The target is the bacterial Tol-pal system protein YbgF.

Target sequence: MSACATLPPSARQQGLEDRVALLEKKLQEISAQVEKNRAGVQDQEARINEQRALLDHQIAEKVTSEPPKPVFDPSPGLRTGSATPAAIYREAFGNYASGRFQQAVRGFQAFLERYPDNSYAPNARFWLGESHYALEEFPQALKEFDFLAGMQPPSEKVPESLARMATILNRMQDHARARETAEFLLKTYPESAAAQTLRQSMPELRTP

Starting nanobody (numbered sequentially, like the target): EVQLVESGGGLVQAGGSLRLSCVASGITLRSFRNAWYRQPPGNERDWVATIGLVGTNYADSVKGRFTVSRDNAKNTLYLQMNSLEPEDTATYYCWDEKNNIWGQGTLVTVSS

Folding the sequences together gives this model.
Amino acid sequence: MSACATLPPSARQQGLEDRVALLEKKLQEISAQVEKNRAGVQDQEARINEQRALLDHQIAEKVTSEPPKPVFDPSPGLRTGSATPAAIYREAFGNYASGRFQQAVRGFQAFLERYPDNSYAPNARFWLGESHYALEEFPQALKEFDFLAGMQPPSEKVPESLARMATILNRMQDHARARETAEFLLKTYPESAAAQTLRQSMPELRTP
Amino acid sequence: EVQLVESGGGLVQAGGSLRLSCVASGITLRSFRNAWYRQPPGNERDWVATIGLVGTNYADSVKGRFTVSRDNAKNTLYLQMNSLEPEDTATYYCWDEKNNIWGQGTLVTVSS
């Protein structure tokens, strides 16, 4: 046929072998990057599923002026040592909602110890405070609510925490600080559900 | 007049310590939350530490090195700063949450 089909001997073959070797190296690099990306996607999917599970539980949560009725249950409460954040949180809140407050305390403490940076750590701390409040452990409850109220950035649980702090301070006979805390809540978060509830239960606290 | 006045700032070498004071007049600090903030040169004001009714909170960058405290008898807020680093260079402000009042600030410069 033509002289164009006849390749130079060693120089052309070496050029093709070098190009094949480069392509094989690039293919290995691409394959490694694809695997790294696949692992990253799986990790993100796990995080999203965990956040959805926590969100679903938060939808069922309600803040009331009085805790559930206490139930005596001598069991340890926390039954899994390796559970996900959502599982630990769900079990702890279930114990709170069922009136098993000592088990709720242990569960929320375990959550906070294991996952102090989880986006639900402020929520766990709030319910830890509620659990202590329901046990009438007022210094411990006050500590948890005060910690939450001082967090940066501010949690959306701050209005409810301030309301509970005012209630606890009143129960501890510290009426001066109870009044100051209630007035700060009413001034700073006037449209919050906590402020509206406080006005109903303490009508002597007027909006300026 | 309600005022917060910071003092105790200055030049210190890395690894050194300083104690900042914030004296309140016209208000009582013991009954609510107070905080320290700092503003590094050319940057926004960052939260440092808060002292509440019963406890304290710290930014991650200062935990274990800084301690906030309050002396009710002297109506004074303190910030003990240990193991100072050049990154701690800033103007430090105290803040009273109840009245939303800031002090004038005290400059801390940490040299390497």
């Amino acid at each position: 046929m033509s002289a164009c089909a006849t390749l130079p001997p060693s120089a052309r073959q070496q050029g093709l072998e070098d190009r094949v070797a480069l392509l094989e190296k690039k293919l290995q690099e691409i394959s490694a990057q694809v695997e790294k990306n696949r692992a990253g996607v799986q990790d993100q999917e796990a995080r999203i599923n965990e956040q959805r599970a926590l969100l679903d539980h938060q939808i069922a949560e309600k803040v009331t002026s009085e805790p559930p009725k206490p139930v005596f249950d001598p069991s340890p409460g926390l039954r899994t040592g390796s559970a996900t954040p959502a599982a630990i949180y769900r079990e702890a809140f279930g114990n709170y909602a069922s009136g098993r407050f000592q088990q709720a305390v242990r569960g929320f403490q375990a959550f906070l110890e294991r996952y102090p940076d989880n986006s639900y750590a402020p929520n766990a701390r709030f319910w830890l405070g509620e659990s202590h409040y329901a046990l009438e452990e007022f210094p411990q409850a006050l500590k948890e609510f005060d910690f939450l109220a001082g967090m940066q950035p501010p949690s959306e649980k701050v209005p409810e925490s301030l309301a509970r702090m005012a209630t606890i301070l009143n129960r501890m006979q510290d009426h001066a600080r109870a009044r100051e805390t209630a007035e700060f809540l009413l001034k700073t978060y006037p449209e919050s559900a906590a402020a509206q509830t406080l006005r109903q239960s303490m009508p002597e606290l007027r909006t300026p | 007049e309600v005022q917060l006045v910071e003092s105790g700032g200055g030049l210190v070498q890395a690894g050194g310590s300083l104690r900042l004071s914030c004296v309140a007049s016209g208000i009582t600090l013991r009954s609510f939350r107070n905080a320290w903030y700092r503003q590094p040169p050319g940057n926004e004001r960052d939260w440092v530490a808060t002292i509440g009714l019963v406890g304290t909170n710290y930014a991650d960058s200062v935990k274990g090195r800084f301690t906030v405290s309050r002396d009710n008898a002297k109506n004074t807020l303190y910030l003990q700063m240990n193991s100072l680093e050049p990154e701690d260079t800033a103007t430090y402000y105290c803040w009273d949450e109840k009245n939303n009042i800031w002090g004038q600030g005290t400059l801390v410069t940490v040299s390497s």

All structures and binding changes here are computational predictions, not experimental observations.

## Mutant 1

In the nanobody's CDR1, S31 hydrogen-bonds to target E180, F32 packs against T181 and F184, and R33 touches A149 and forms a salt bridge with D146. How does S31F/F32Y/R33K compare with the starting design, the first reference?

Prediction: It comes out far behind, with no reliable pose. Phenylalanine cannot keep serine's side-chain hydrogen bond, but any of the mutations could be responsible.

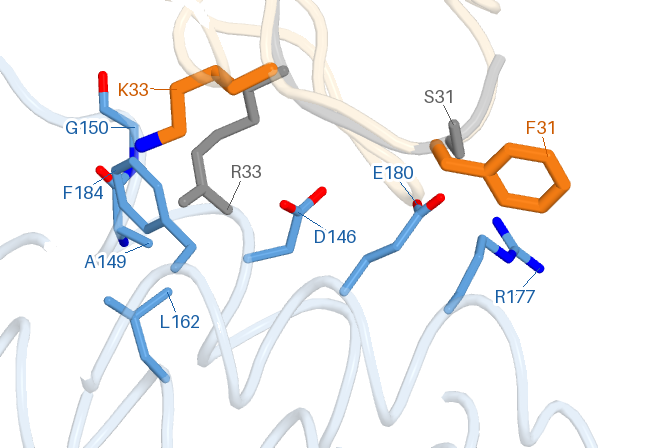
R33K and S31F, overlaid on the earlier pose near target D146 and E180, with old side chains gray, new ones orange and target residues blue. Each close-up shows one of several predicted models, with close polar atoms joined by dashes; a bond that most other predictions lack is treated as absent in the text.

## Mutant 2

In CDR2, G52 grazes target D146 and T56 grazes F147, while L53 rests on M165 and R177 and hydrogen-bonds to D146 through its backbone. What does G52S/L53W/T56S do?

Prediction: It ranks about level, so the reference stays. S52 bonds to target D146, W53 lies against L142, L169 and R177, and S56 has no lasting contact. The backbone bonds from binder positions 53–55 to D146 disappear, perhaps cancelling the gains.

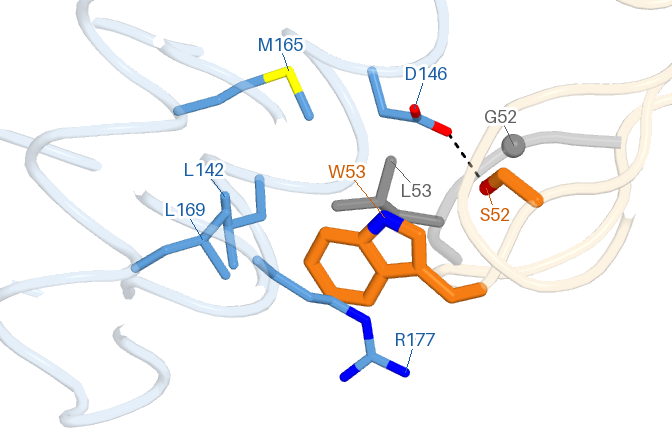
L53W and G52S beside target L142, D146, L169 and R177.

## Mutant 3

Binder S31 bonds to target E180, while R33's charge and G55's backbone both engage D146. How does S31Q/R33G/G55K fare?

Prediction: It is predicted to bind far worse, and no dependable pose emerges. Losing the R33 side chain may contribute, though its effect is not isolated.

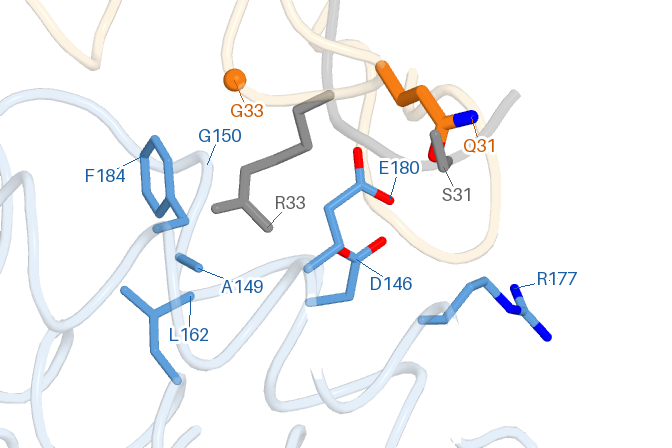
R33G and S31Q near target D146, A149 and E180.

## Mutant 4

In CDR2, V54 sits against target L142, K143 and D146, bonding to D146 through its backbone. N57 touches F147 and bonds to its backbone. What follows from V54I/N57W?

Prediction: The mutant ranks far worse, and its placement is uncertain. Both side chains grow, so crowding is a possible cause.

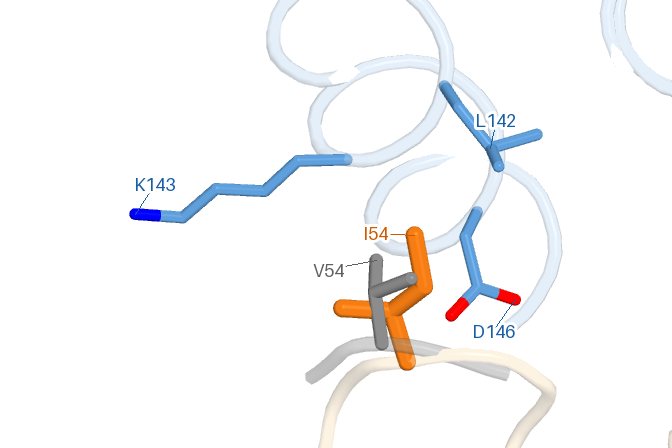
V54I beside target L142, K143 and D146.

## Mutant 5

Binder F32 packs against target T181 and F184. What happens with F32Y alone?

Prediction: It comes out behind, without a trustworthy pose. Tyrosine adds only a hydroxyl, which suggests that this spot tolerates extra length or polarity poorly.

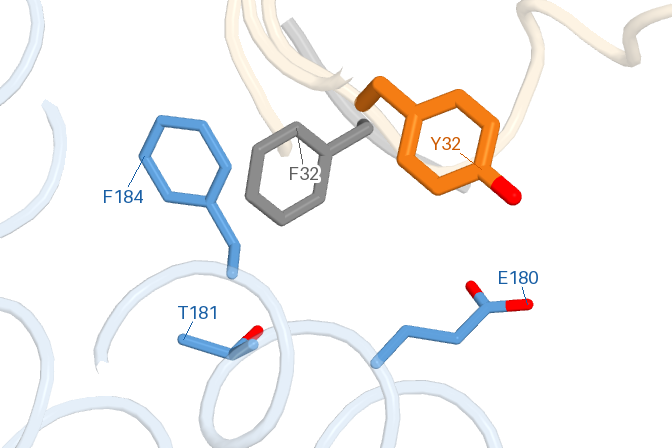
F32Y beside target E180, T181 and F184.

## Mutant 6

Binder V54 touches target L142, K143 and D146, and the backbones of both V54 and G55 bond to D146. How does V54Y/G55L rank?

Prediction: It ranks worse and cannot be placed reliably. Two bulkier side chains may disturb the loop's fit around target D146.

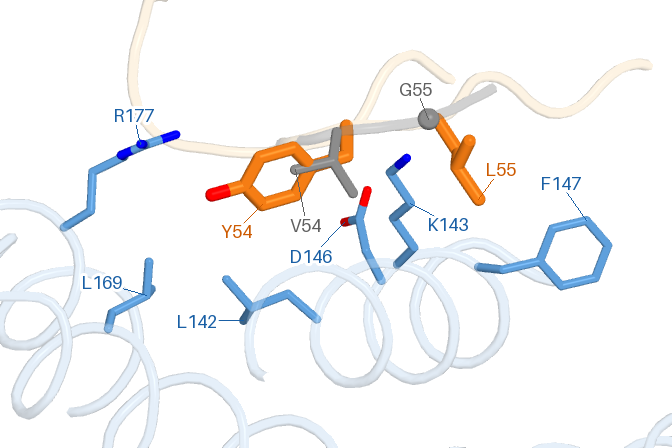
V54Y and G55L near target K143, D146 and F147.

## Mutant 7

Binder G55 offers target D146 a backbone hydrogen bond, and K98 in CDR3 forms a salt bridge with E180. What is the effect of G55N/K98E?

Prediction: The mutant comes out far ahead and becomes the reference. N55 keeps the backbone bond, adds hydrogen bonds to target D146 and the K143 backbone, and packs against F147. E98 lies against target F184 and K187, and binder N99 now bonds to K187. Asparagine's amide probably suits this polar site, and glutamate the nearby lysine, but their contributions cannot be separated.

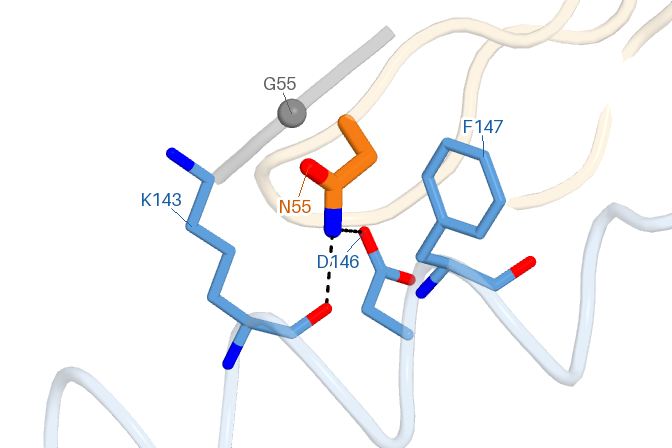
G55N beside target K143, D146 and F147.

## Mutant 8

Binder F32 now touches target L162, M165, T181 and F184. N57 rests on F147 and G150, and E97 in CDR3 on F184. Where does F32V/N57S/E97W land?

Prediction: It lands far behind, with no credible pose. Contacts therefore cannot show which mutation matters.

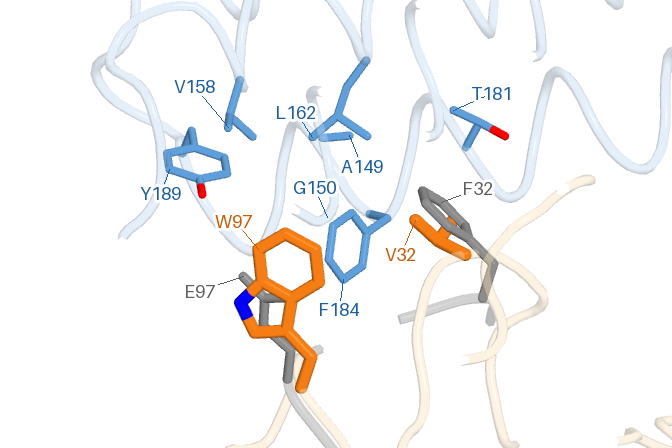
F32V and E97W near target L162, T181, F184 and Y189.

## Mutant 9

Binder R30 in CDR1 only brushes target E180, and E97 packs against F184. How does R30Y/E97L compare?

Prediction: It is predicted to bind worse. Y30 packs against target E180 and L97 still meets F184, while binder R33 trades its bond to A149 for bonds to D146. These contacts do not explain the decline.

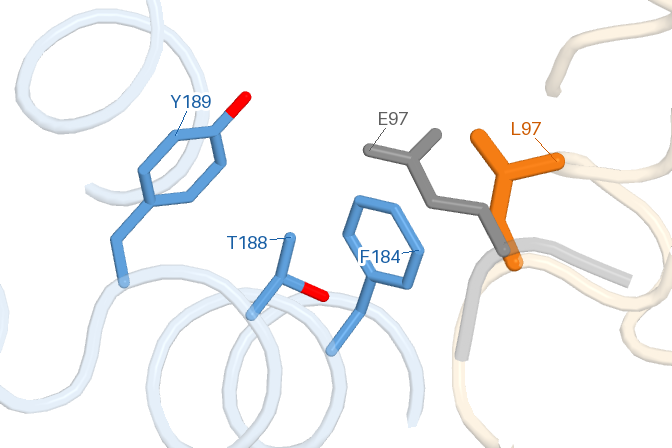
E97L beside target F184, T188 and Y189.

## Mutant 10

Binder F32 contacts target L162, M165, T181 and F184, and G52 skims D146. L53 touches L142, M165, L169 and R177, with a backbone bond to D146. What does F32Y/G52M/L53F do?

Prediction: It ranks far worse and has no convincing pose. F32Y has already ranked worse alone, and added bulk in CDR2 may compound the problem.

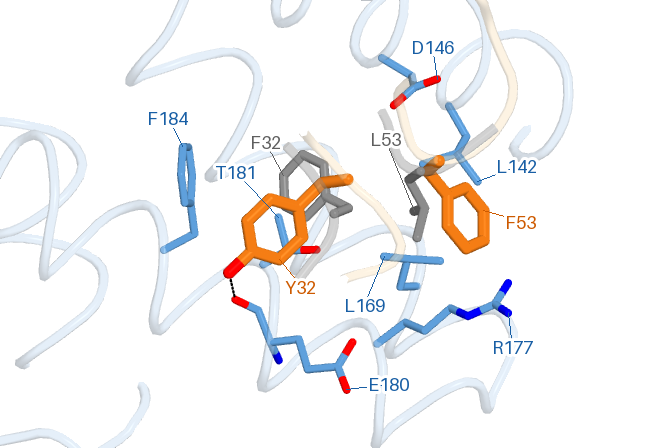
L53F and F32Y near target L142, L169, T181 and F184.

## Mutant 11

Binder F32 lies among target L162, M165, T181 and F184. How does F32V fare by itself?

Prediction: It comes out ahead and is the new reference. V32 gives up target L162 and M165 but packs against E180, T181 and F184. Binder R30 gains a salt bridge with target E183, S31 a hydrogen bond to E180, and R33 one to Y189. The smaller side chain may let CDR1 settle better. Mutant 8's setback thus probably involves N57S, E97W or their combination with V32.

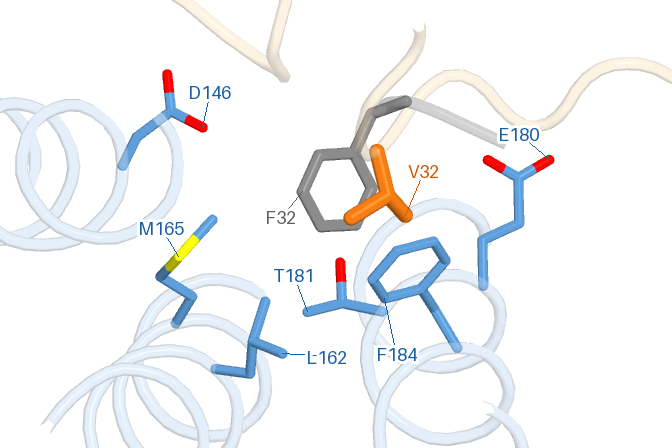
F32V near target L162, M165, T181 and F184.

## Mutant 12

Binder R30 pairs with target E183, and S31 bonds to E180. R33 touches A149 and F184 and bonds to Y189 and the A149 backbone. What comes of R30P/S31R/R33K?

Prediction: The mutant is predicted to bind better and takes over as the reference. R31 forms a salt bridge with target E180, despite lying against the like-charged R177. K33 keeps the A149 bond and F184 contact, while P30 only grazes F184. The new charge pair may outweigh the lost bonds, though no mutation is tested alone.

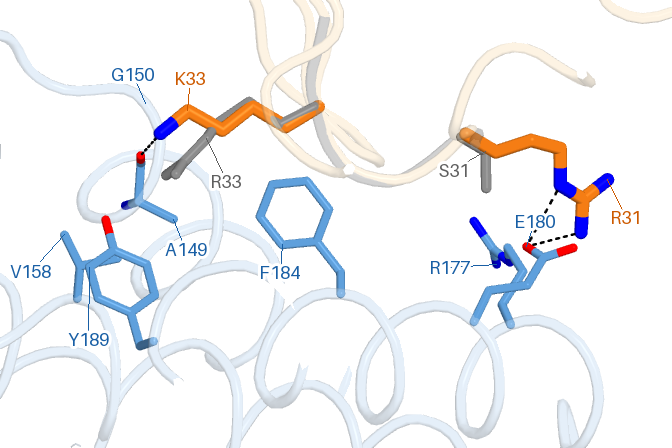
R33K and S31R near target A149, R177, E180 and F184.

## Mutant 13

Binder V54 packs against target K143 and D146, with a backbone bond to D146. N57 rests on F147 and G150. How does V54I/N57D rank?

Prediction: It ranks far worse. The nanobody shifts, bringing I54 against target M165, L169 and R177. D57 has no stable contact, and binder R31 loses its salt bridge with E180. Extra bulk at 54 or a negative charge near target D146 could drive the move.

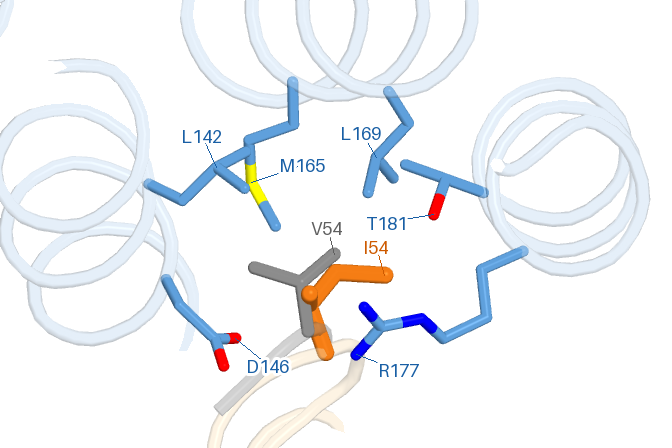
V54I near target D146, M165, L169 and R177, with the old binder overlaid on the new pose.

## Mutant 14

Binder V32 packs against target E180, T181 and F184. What does the reversion V32F do?

Prediction: It comes out far behind. F32 reaches target L162 and binder L53 gains packing, but R31's salt bridge with E180 disappears. The ring probably holds CDR1 in a less favorable position.

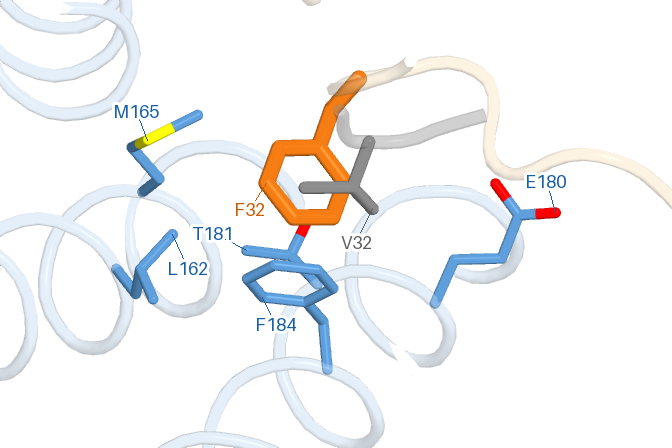
V32F near target L162, E180, T181 and F184.

## Mutant 15

Binder G52 makes only glancing contact with target D146. What is the result of G52F?

Prediction: It is predicted to bind far worse, with no reliable placement. Space here seems limited: serine is accommodated in mutant 2, whereas both mutants with a large residue at 52 fall far behind.

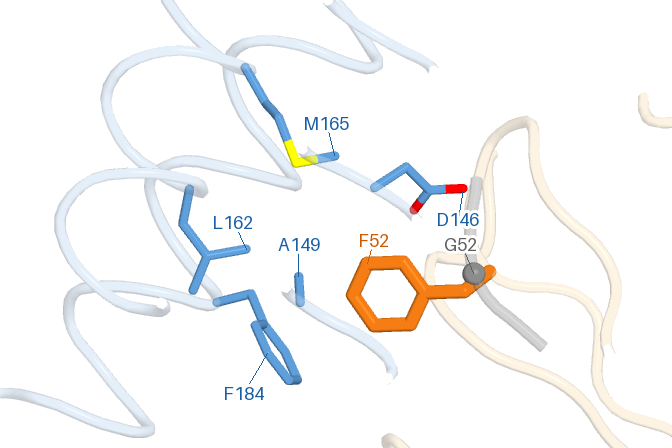
G52F near target D146, A149, L162 and M165.

## Mutant 16

Binder R31 and E98 form salt bridges with target E180 and K187, respectively, and V32 touches E180, T181 and F184. How does R31S/V32F/E98K compare?

Prediction: It ranks far worse. S31 hydrogen-bonds to target E180, F32 reaches L162 and M165, and K98 keeps only the F184 contact. Both salt bridges are gone, which may matter, but V32F alone already causes a large drop.

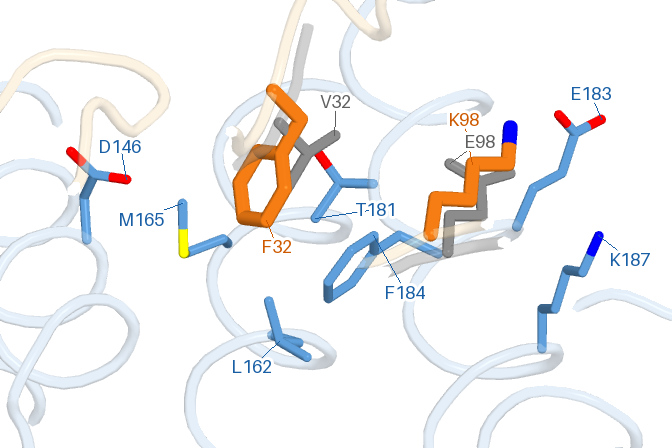
V32F and E98K near target L162, F184 and K187.

## What the target wants

The best design is mutant 12, which carries R30P/S31R/F32V/R33K/G55N/K98E. It ranks far better than the start, and its interface is predicted with confidence.

Final sequence: EVQLVESGGGLVQAGGSLRLSCVASGITLPRVKNAWYRQPPGNERDWVATIGLVNTNYADSVKGRFTVSRDNAKNTLYLQMNSLEPEDTATYYCWDEENNIWGQGTLVTVSS

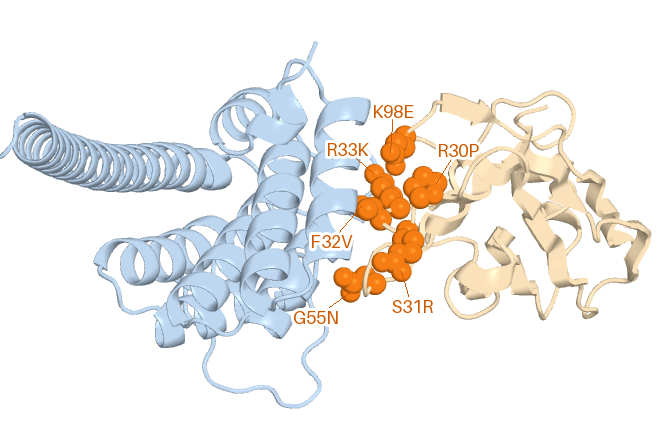
The final complex, with the target pale blue, the binder pale orange and side chains that differ from the start as orange spheres.

The predictions favor a CDR2 whose backbone at 53–55 hydrogen-bonds to target D146. Compact hydrophobic L53 and V54 supply packing, the polar N55 adds hydrogen bonds, and neutral N57 rests on target F147 and G150. Nearby, framework W47 touches target Q152.

Target F184 gathers binder V32, K33, E97 and E98. The best-supported choice is a small hydrophobic residue at 32, where valine ranks above phenylalanine and phenylalanine above tyrosine. The favored design also places a positive side chain at 31 opposite target E180, and a negative one at 98, beside polar N99, opposite K187, though both arrive with other mutations.

The predictions argue against aromatic rings at binder position 32 and bulk at 52. Enlarging V54 or replacing N57 or E97 also appears unfavorable, but that evidence comes only from combined mutations.